# Side-chain swaps in a minibinder for ribonuclease VapC

The starting design was an 89-residue, three-helix minibinder aimed at ribonuclease VapC from an unclassified Acidobacteriota bacterium. All structures and binding effects described here were computed, and none was measured.

Target sequence: MIAVDTSVWVSALRGRSDAIAATLKSLLDADEVVLPLPVRLELMAGVARSQRAALRRALTGLPVVFPTEETWAIVEGWIEPAASAGFRFGQTDLLIAALASEVDALVWSLDTDFQQLESLEFVRRYDTGVTPAPHVG

Starting design: MSPEEKERKRKRMQFFITLMTFEFQAEVAEFQREIAEGNPDPEEAREAYEFFMREYEEFKGPDFGPTPKQWAELDEVKREFEAILEAVQ

Folding the sequences together gives this model.
């Protein structure tokens, strides 16, 4: 199972990479995709108001991973290791990683923060061999 | 593949088609706005149309299965893109 982050969805939907779009379609075809709740929320927020009801109905086509008290306990347990390593993670990225770890899913994201999360063994990444261009900053 | 497995796959692919259709509708609206403002970008419009047509043709394949309502939406997007290309050439 692959937890597909919003950055990958947006890249595929906007035609920024044929390789990403093809891989995402292959994973959807194979029933390998899960939606962490934060990603579902970002996709909902990204469509026009008039489209939200239709998108909500279409979302029943994919499994969604909802946070529980155990999810938040995982995130809390990561606070000290992250601080000791000098990393500052966004709350959304931590939650996505925790949800993915709970269902033993790999995370597919174009956000380099997930490389850092993987280096701490919080999550494993799905490696397609597609590397985004380096960003200055 | 069982009938239940085929139906689940169809629902997953319909979710993808729904998101794609909404993104194409947003792109069309943006190009129409640029034309109305006198600031079109013909190369960008052509590239977007080529991407749309690749997806449109792929949706005819056995892996997707848009509903009749989804096809009506996609056909409207197609007509709108074609009008955009004519307007910016």

Helix 1 made most of the contacts. Its Phe15, Phe16, Leu19, Met20 and Phe22 covered a hydrophobic surface that included target Trp9, Leu13, Leu28 and Leu55. Around that patch, binder Lys9, Arg12 and Glu23 formed salt bridges with target Asp29, Asp31 and Arg14, respectively. Helix 2 added Phe51 beside target Leu13 to Gly15, while its Glu55 and Glu58 paired with target Lys25.

A script chose the swaps, making each on the best design so far, called the working design here.

## Pro66 to Ala

Swapping binder Pro66 to Ala left predicted binding essentially unchanged. Neither residue kept up any contact with the target from this loop position, and the proline stayed.

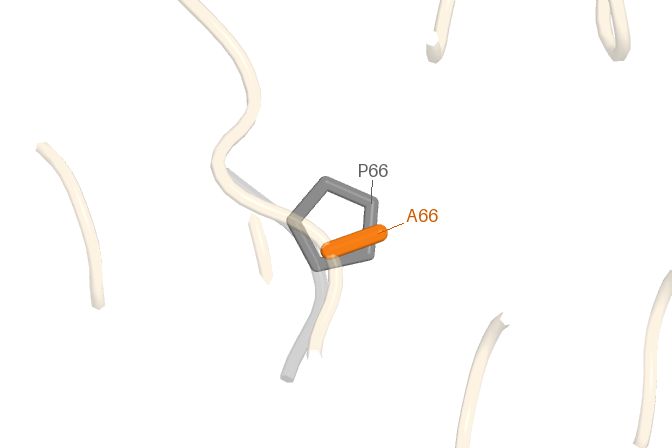
Pro66 to Ala, with no target residue near enough to draw; close-ups show the old side chain in gray, the new in orange and target residues in blue. The close-ups each come from a single predicted structure, whose polar contacts are dashed; the discussion ignores those that don't recur across predictions.

## Phe16 to His

Binder Phe16 to His scored far below the working design. In helix 1, the phenyl ring had rested against target Lys25 and Leu28, whereas the variant could not be placed reliably. A smaller, more polar ring probably suited that greasy surface poorly, and Phe16 was retained.

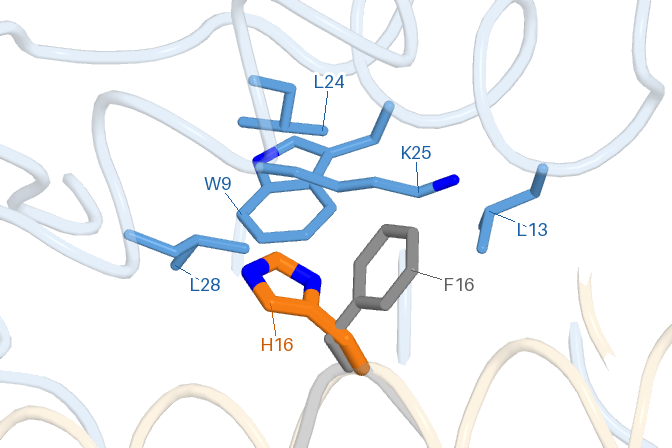
Phe16 to His, overlaid on the earlier pose, with target Trp9, Leu13, Leu24, Lys25 and Leu28.

## Met20 to Leu and Phe22 to Thr

Together, binder Met20 to Leu and Phe22 to Thr sharply reduced predicted binding. These helix 1 residues had covered target Leu13 (Met20) and target Val47, Gln51 and Leu55 (Phe22). No dependable complex emerged. Threonine offers much less nonpolar surface than phenylalanine, but the two effects could not be separated, and both swaps were dropped.

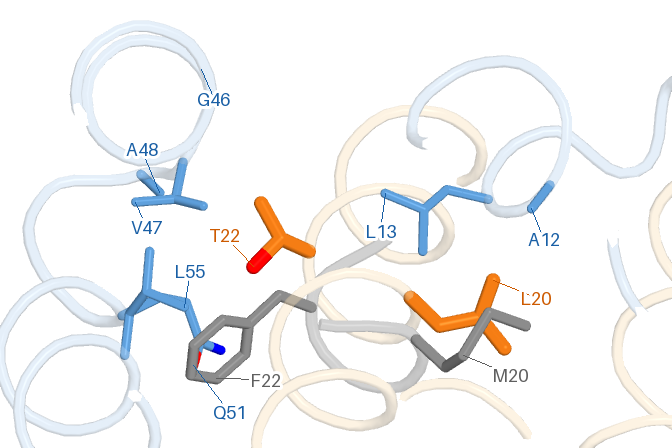
Met20 to Leu and Phe22 to Thr, with target residues including Leu13, Val47, Gln51 and Leu55.

## Leu19 to Gly and Asp63 to Gln

The modelled interaction became much weaker with binder Leu19 to Gly and Asp63 to Gln, and the pair was discarded. Leu19 had sat among target Trp9, Leu13 and Leu55, while Asp63, in a loop, lay near the like-charged target Asp29. The variant's placement was uncertain. Glycine removes the side chain and destabilizes helices, which may have outweighed any relief of repulsion.

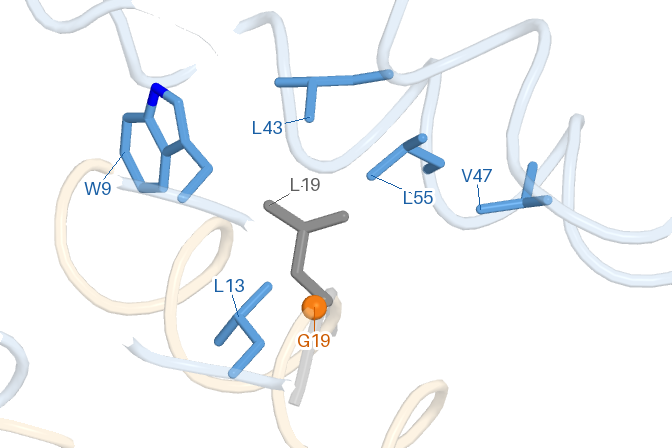
Leu19 to Gly, with target Trp9, Leu13, Leu43, Val47 and Leu55.

## Phe15 to Ala

Binder Phe15 to Ala improved predicted binding and became the working design. The ring had contacted target Trp9, Leu55, Ala58, Leu59 and Leu62, a patch that alanine only grazed. However, binder Leu19 now reached target Leu43 and binder Gln14 met target Ala58, although the hydrogen bond from binder Gln25 to target Gln51 and the contact of binder Phe51 with target Arg14 disappeared. The bulky ring may have kept helix 1 from settling, despite its many contacts.

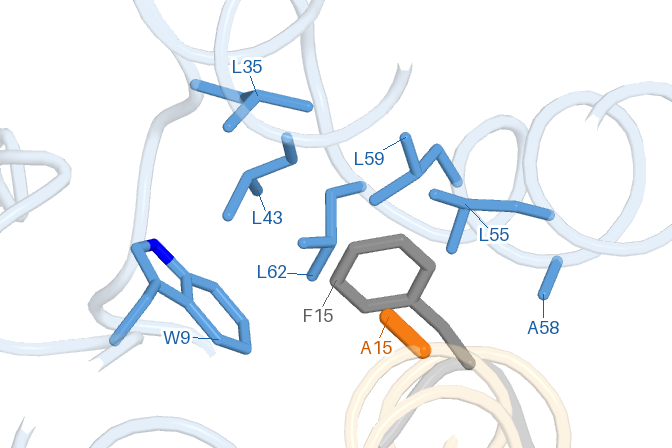
Phe15 to Ala, with target residues including Trp9, Leu55, Ala58, Leu59 and Leu62.

## Arg12 to Ile and Phe22 to Tyr

A design carrying binder Arg12 to Ile and Phe22 to Tyr was predicted to bind far worse and was set aside. Arg12 had hydrogen-bonded to the backbone of target Leu28 and Asp29 and leaned on target Asp31, while Phe22 lay against target Gln51. The variant found no convincing position. Isoleucine cannot make those side-chain hydrogen bonds, though the tyrosine may also have contributed.

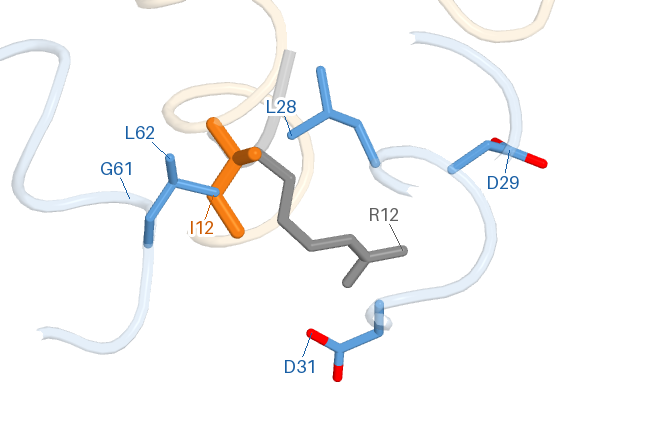
Arg12 to Ile, overlaid on the earlier pose, with target Leu28, Asp29, Asp31, Gly61 and Leu62.

## Met20 to Tyr

With binder Met20 to Tyr, the modelled interaction grew stronger, and the swap was carried forward. Both side chains contacted target Leu13, but new contacts appeared along helix 1: binder Ala15 with target Trp9, binder Phe16 with target Ala21, and binder Phe22 with target Leu55. A broad, rigid ring may have seated the helix better than flexible methionine did.

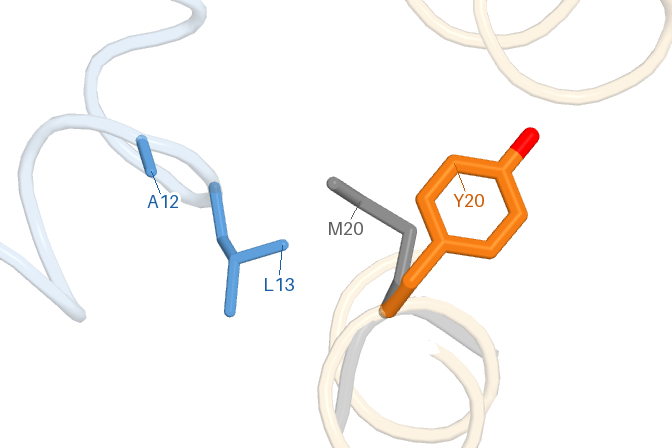
Met20 to Tyr, with target Ala12 and Leu13.

## Ala48 to Ile

Binder Ala48 to Ile scored below the working design and was not kept. Either residue touched target Arg16 from helix 2, but with isoleucine, binder Phe51 lost contact with target Asp18. The branched side chain perhaps crowded the target loop.

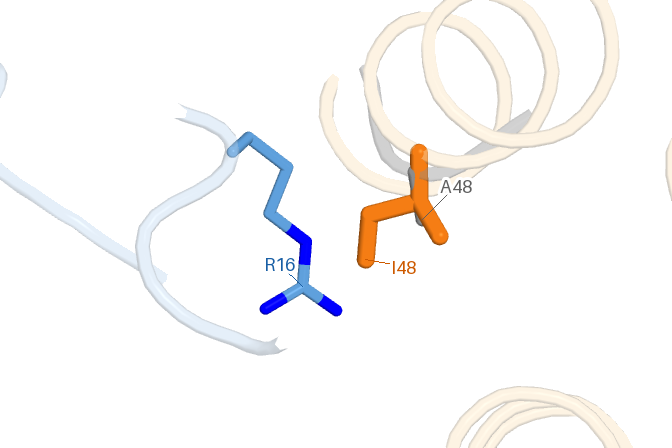
Ala48 to Ile, with target Arg16.

## Phe51 to Glu

Predicted binding fell steeply with binder Phe51 to Glu, so phenylalanine stayed. The helix 2 ring had lain against target Arg16 and Asp18, whereas glutamate made a hydrogen bond to the backbone of target Gly15. Binder Met13, Phe16 and Phe22 also lost contacts. That bond apparently could not replace the ring's surface, and a negative charge near target Asp18 may have added to the cost.

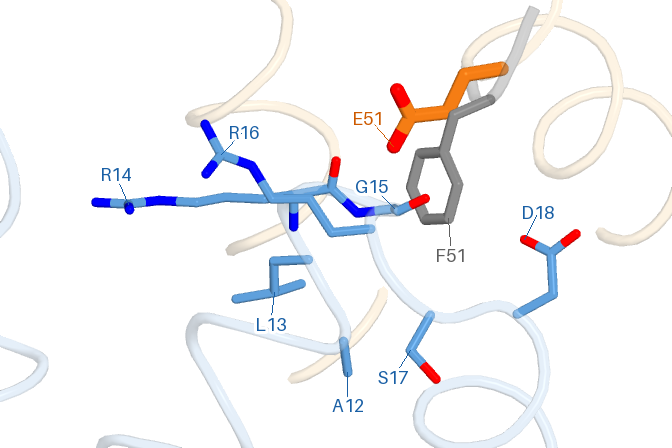
Phe51 to Glu, with the target stretch from Ala12 to Asp18.

## Arg12 to Ser and Leu19 to His

Combining binder Arg12 to Ser with Leu19 to His gave much worse predicted binding, and neither was adopted. Arg12 had supplied backbone hydrogen bonds and a salt bridge to target Asp31, while Leu19 nestled among target Trp9, Leu13, Leu43 and Leu55. The variant had no trustworthy binding mode. Either the short, neutral serine or a polar ring amid hydrophobic residues could have been responsible.

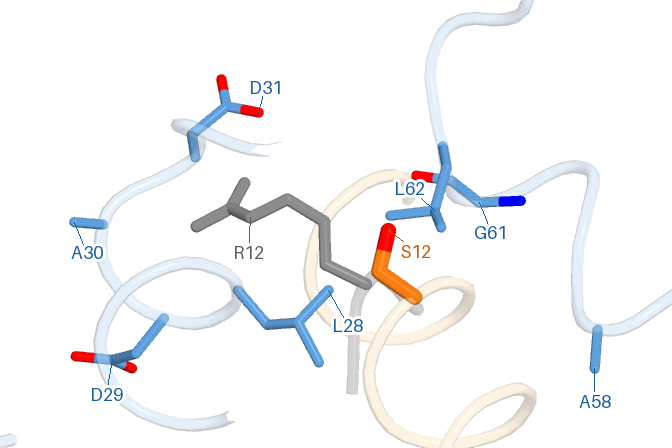
Arg12 to Ser, overlaid on the earlier pose, with target residues including Leu28, Asp29, Asp31 and Leu62.

## Leu19 to Val

Binder Leu19 to Val weakened the modelled interaction, and leucine remained. Valine still met target Trp9 but no longer reached target Leu13, Leu43 or Leu55. A new salt bridge between binder Glu30 and target Arg14 did not make up the difference. This site seemed to need leucine's length as well as its hydrophobicity.

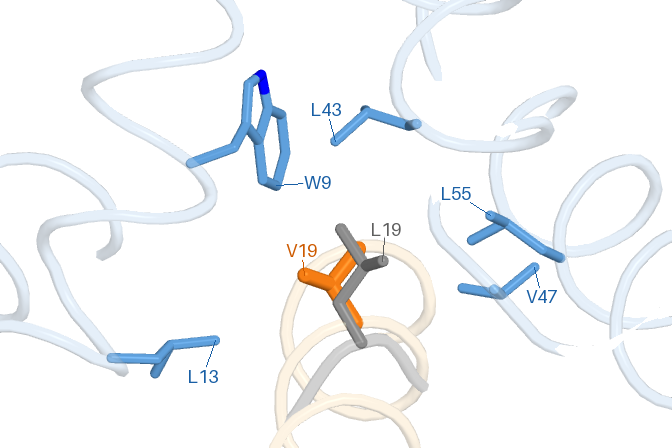
Leu19 to Val, with target Trp9, Leu13, Leu43, Val47 and Leu55.

## Glu47 to Gln

The design with binder Glu47 to Gln was predicted to bind much worse and was rejected. From helix 2, glutamate had only brushed target Arg16, and glutamine made no lasting contact. Several helix 1 contacts shifted too. Losing a negative charge near the arginine may have mattered, but the contacts do not explain so large a drop.

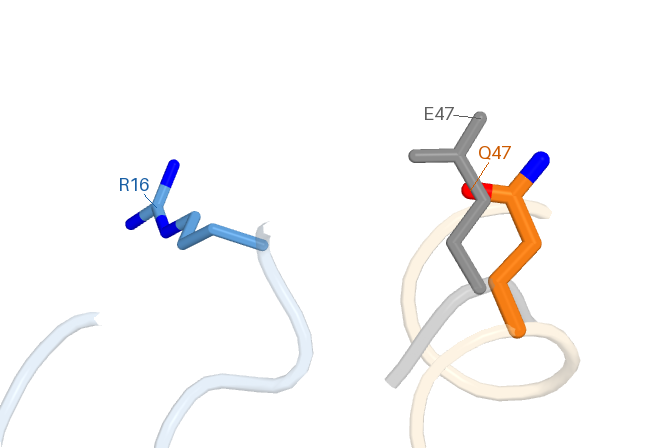
Glu47 to Gln, with target Arg16.

## Glu23 to Ala and Glu58 to Asp

Binder Glu23 to Ala with Glu58 to Asp reduced predicted binding, leaving the working design as it was. Glu23 had lain against target Leu13 and Arg14 and formed a salt bridge with the latter, whereas alanine just skimmed the leucine. On helix 2, Asp58 preserved the bridge to target Lys25. Lost coverage at position 23 is a plausible cause, although neither swap was tested alone.

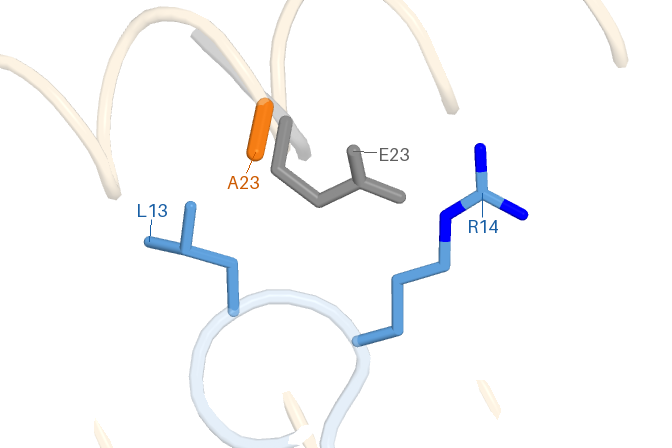
Glu23 to Ala, with target Leu13 and Arg14.

## Lys11 to Ser and Glu58 to Trp

Pairing binder Lys11 to Ser with Glu58 to Trp scored below the working design, and both were dropped. In helix 1, serine sat against target Gly61, which lysine had only grazed. Tryptophan touched target Lys25 but could not form glutamate's salt bridge, and binder Met13 lost contact with target Lys25, Leu28 and Asp29. Those losses may have outweighed the new contacts of binder Ala15 and Leu19 with target Leu59.

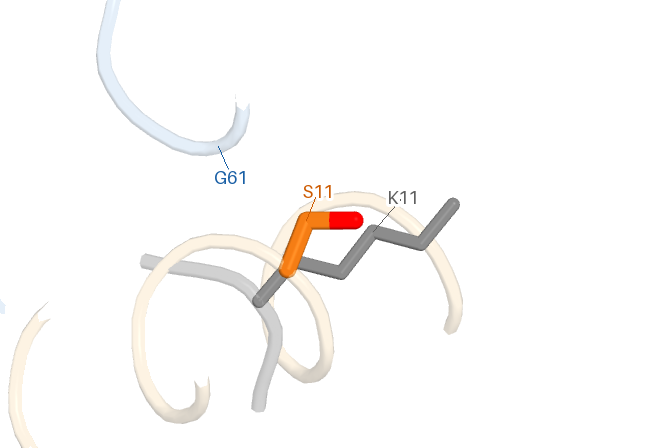
Lys11 to Ser, with target Gly61.

## Glu44 to Lys

Predicted binding declined when binder Glu44 was swapped to Lys, so glutamate was kept. Its salt bridge from helix 2 to target Arg16 vanished, as did the contact of binder Ala48 with that arginine. Lysine found no regular partner, consistent with repulsion between positive charges.

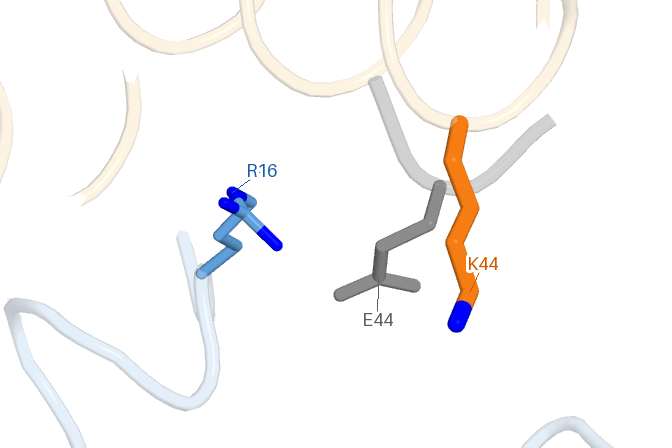
Glu44 to Lys, with target Arg16.

## Phe22 to Asn and Phe64 to Trp

The modelled interaction was weaker with binder Phe22 to Asn and Phe64 to Trp, and the pair went no further. Asparagine kept target Gln51, reached target Val47 and hydrogen-bonded to the backbone of target Ala48, but gave up target Leu55. In the binder's loop, tryptophan touched target Lys25 as phenylalanine had. The new polar contacts may not have repaid the lost hydrophobic one, though either swap could have been the cause.

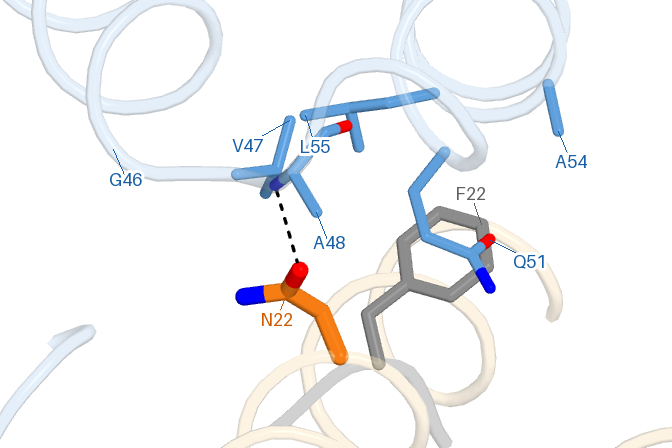
Phe22 to Asn, with target residues including Val47, Ala48, Gln51 and Leu55.

## Tyr20 to Leu

Binder Tyr20 to Leu was predicted to bind worse, and tyrosine stayed. Leucine still touched target Leu13, but the very contacts that had arrived with tyrosine disappeared: those of binder Ala15, Phe16 and Phe22 with target Trp9, Ala21 and Leu55, respectively. This supported the idea that the ring helped position the helix.

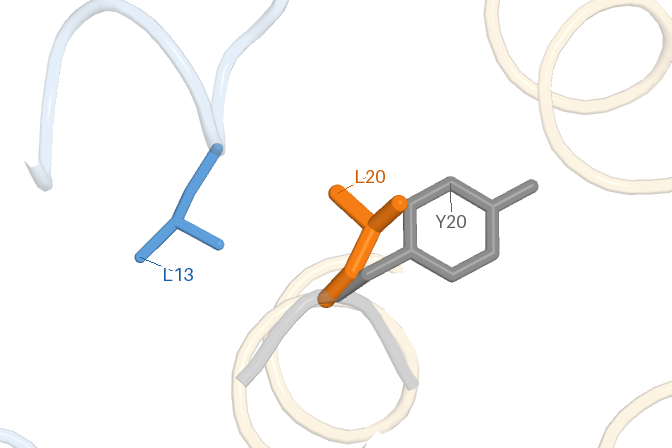
Tyr20 to Leu, with target Leu13.

## Glu23 to Thr and Glu80 to Asp

Binder Glu23 to Thr with Glu80 to Asp scored above the working design and replaced it. Threonine gave up the salt bridge but, unlike the earlier alanine, stayed against both target Leu13 and Arg14. Binder Phe16 gained target Leu28, while binder Phe64 left target Lys25. Position 80, in helix 3, had no persistent target contact with either residue. Threonine's compact fit is therefore the likelier explanation, though it was not isolated.

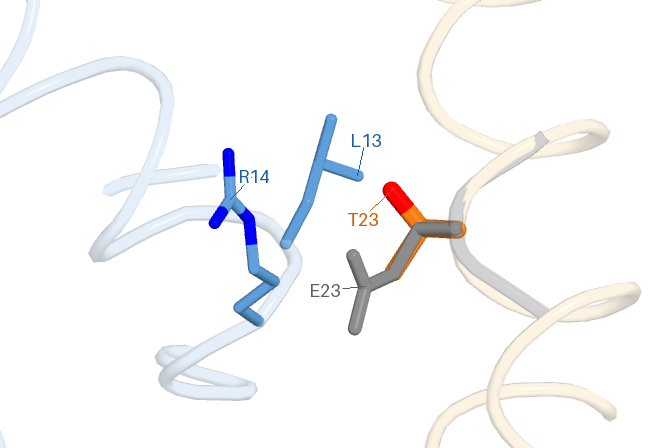
Glu23 to Thr, with target Leu13 and Arg14.

## Pro68 to Asp

Binder Pro68 to Asp made no appreciable difference to predicted binding and was not taken up. Neither side chain engaged the target consistently from this spot in helix 3.

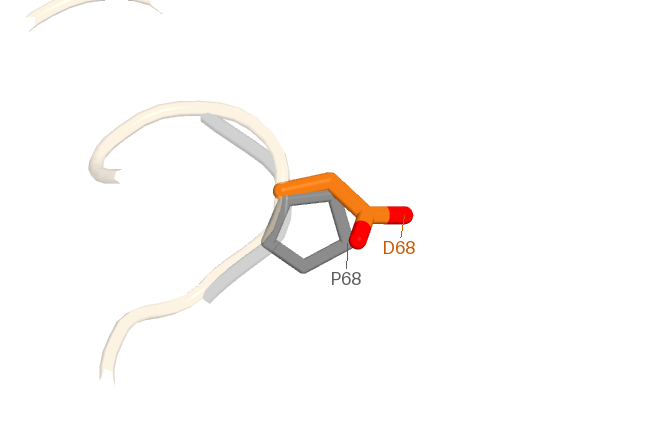
Pro68 to Asp, with no target residue close enough to be drawn.

## The resulting design

The best design overall carried Phe15 to Ala, Met20 to Tyr, Glu23 to Thr and Glu80 to Asp. It was predicted to bind far better than the start, with a confidently modelled interface.

Final design: MSPEEKERKRKRMQAFITLYTFTFQAEVAEFQREIAEGNPDPEEAREAYEFFMREYEEFKGPDFGPTPKQWAELDEVKRDFEAILEAVQ

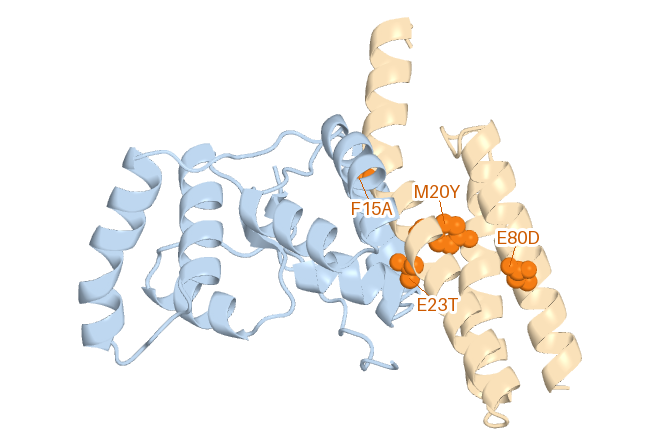
The final complex, with the target in pale blue, the binder in pale orange and side chains that differ from the start as orange spheres.

## What the predictions favored

On helix 1, the predictions favored hydrophobic side chains of the right size: binder Phe16 across target Leu13, Leu24 and Leu28, binder Leu19 reaching target Trp9, Leu43 and Leu55, and binder Tyr20 over target Leu13. Position 15 did better with small alanine than with phenylalanine. Binder Phe22 against target Leu55 and Thr23 against target Leu13 and Arg14 also belonged to the best design, though the evidence for both came from paired swaps.

At the edges, the favored arrangement matched the target's charges. Binder Arg12 engaged target Asp31 and the nearby backbone, and both paired designs that removed it fared far worse. Binder Glu55 and Glu58 met target Lys25. Around target Arg16, helix 2 did best with acidic Glu44 and Glu47, small Ala48 and aromatic Phe51.

The predictions argued against polar replacements for binder Phe16 or Phe51, shortening Leu19, adding bulk at positions 15 or 48, and removing negative charge near target Arg16. The proline swaps away from the interface offered no predicted gain.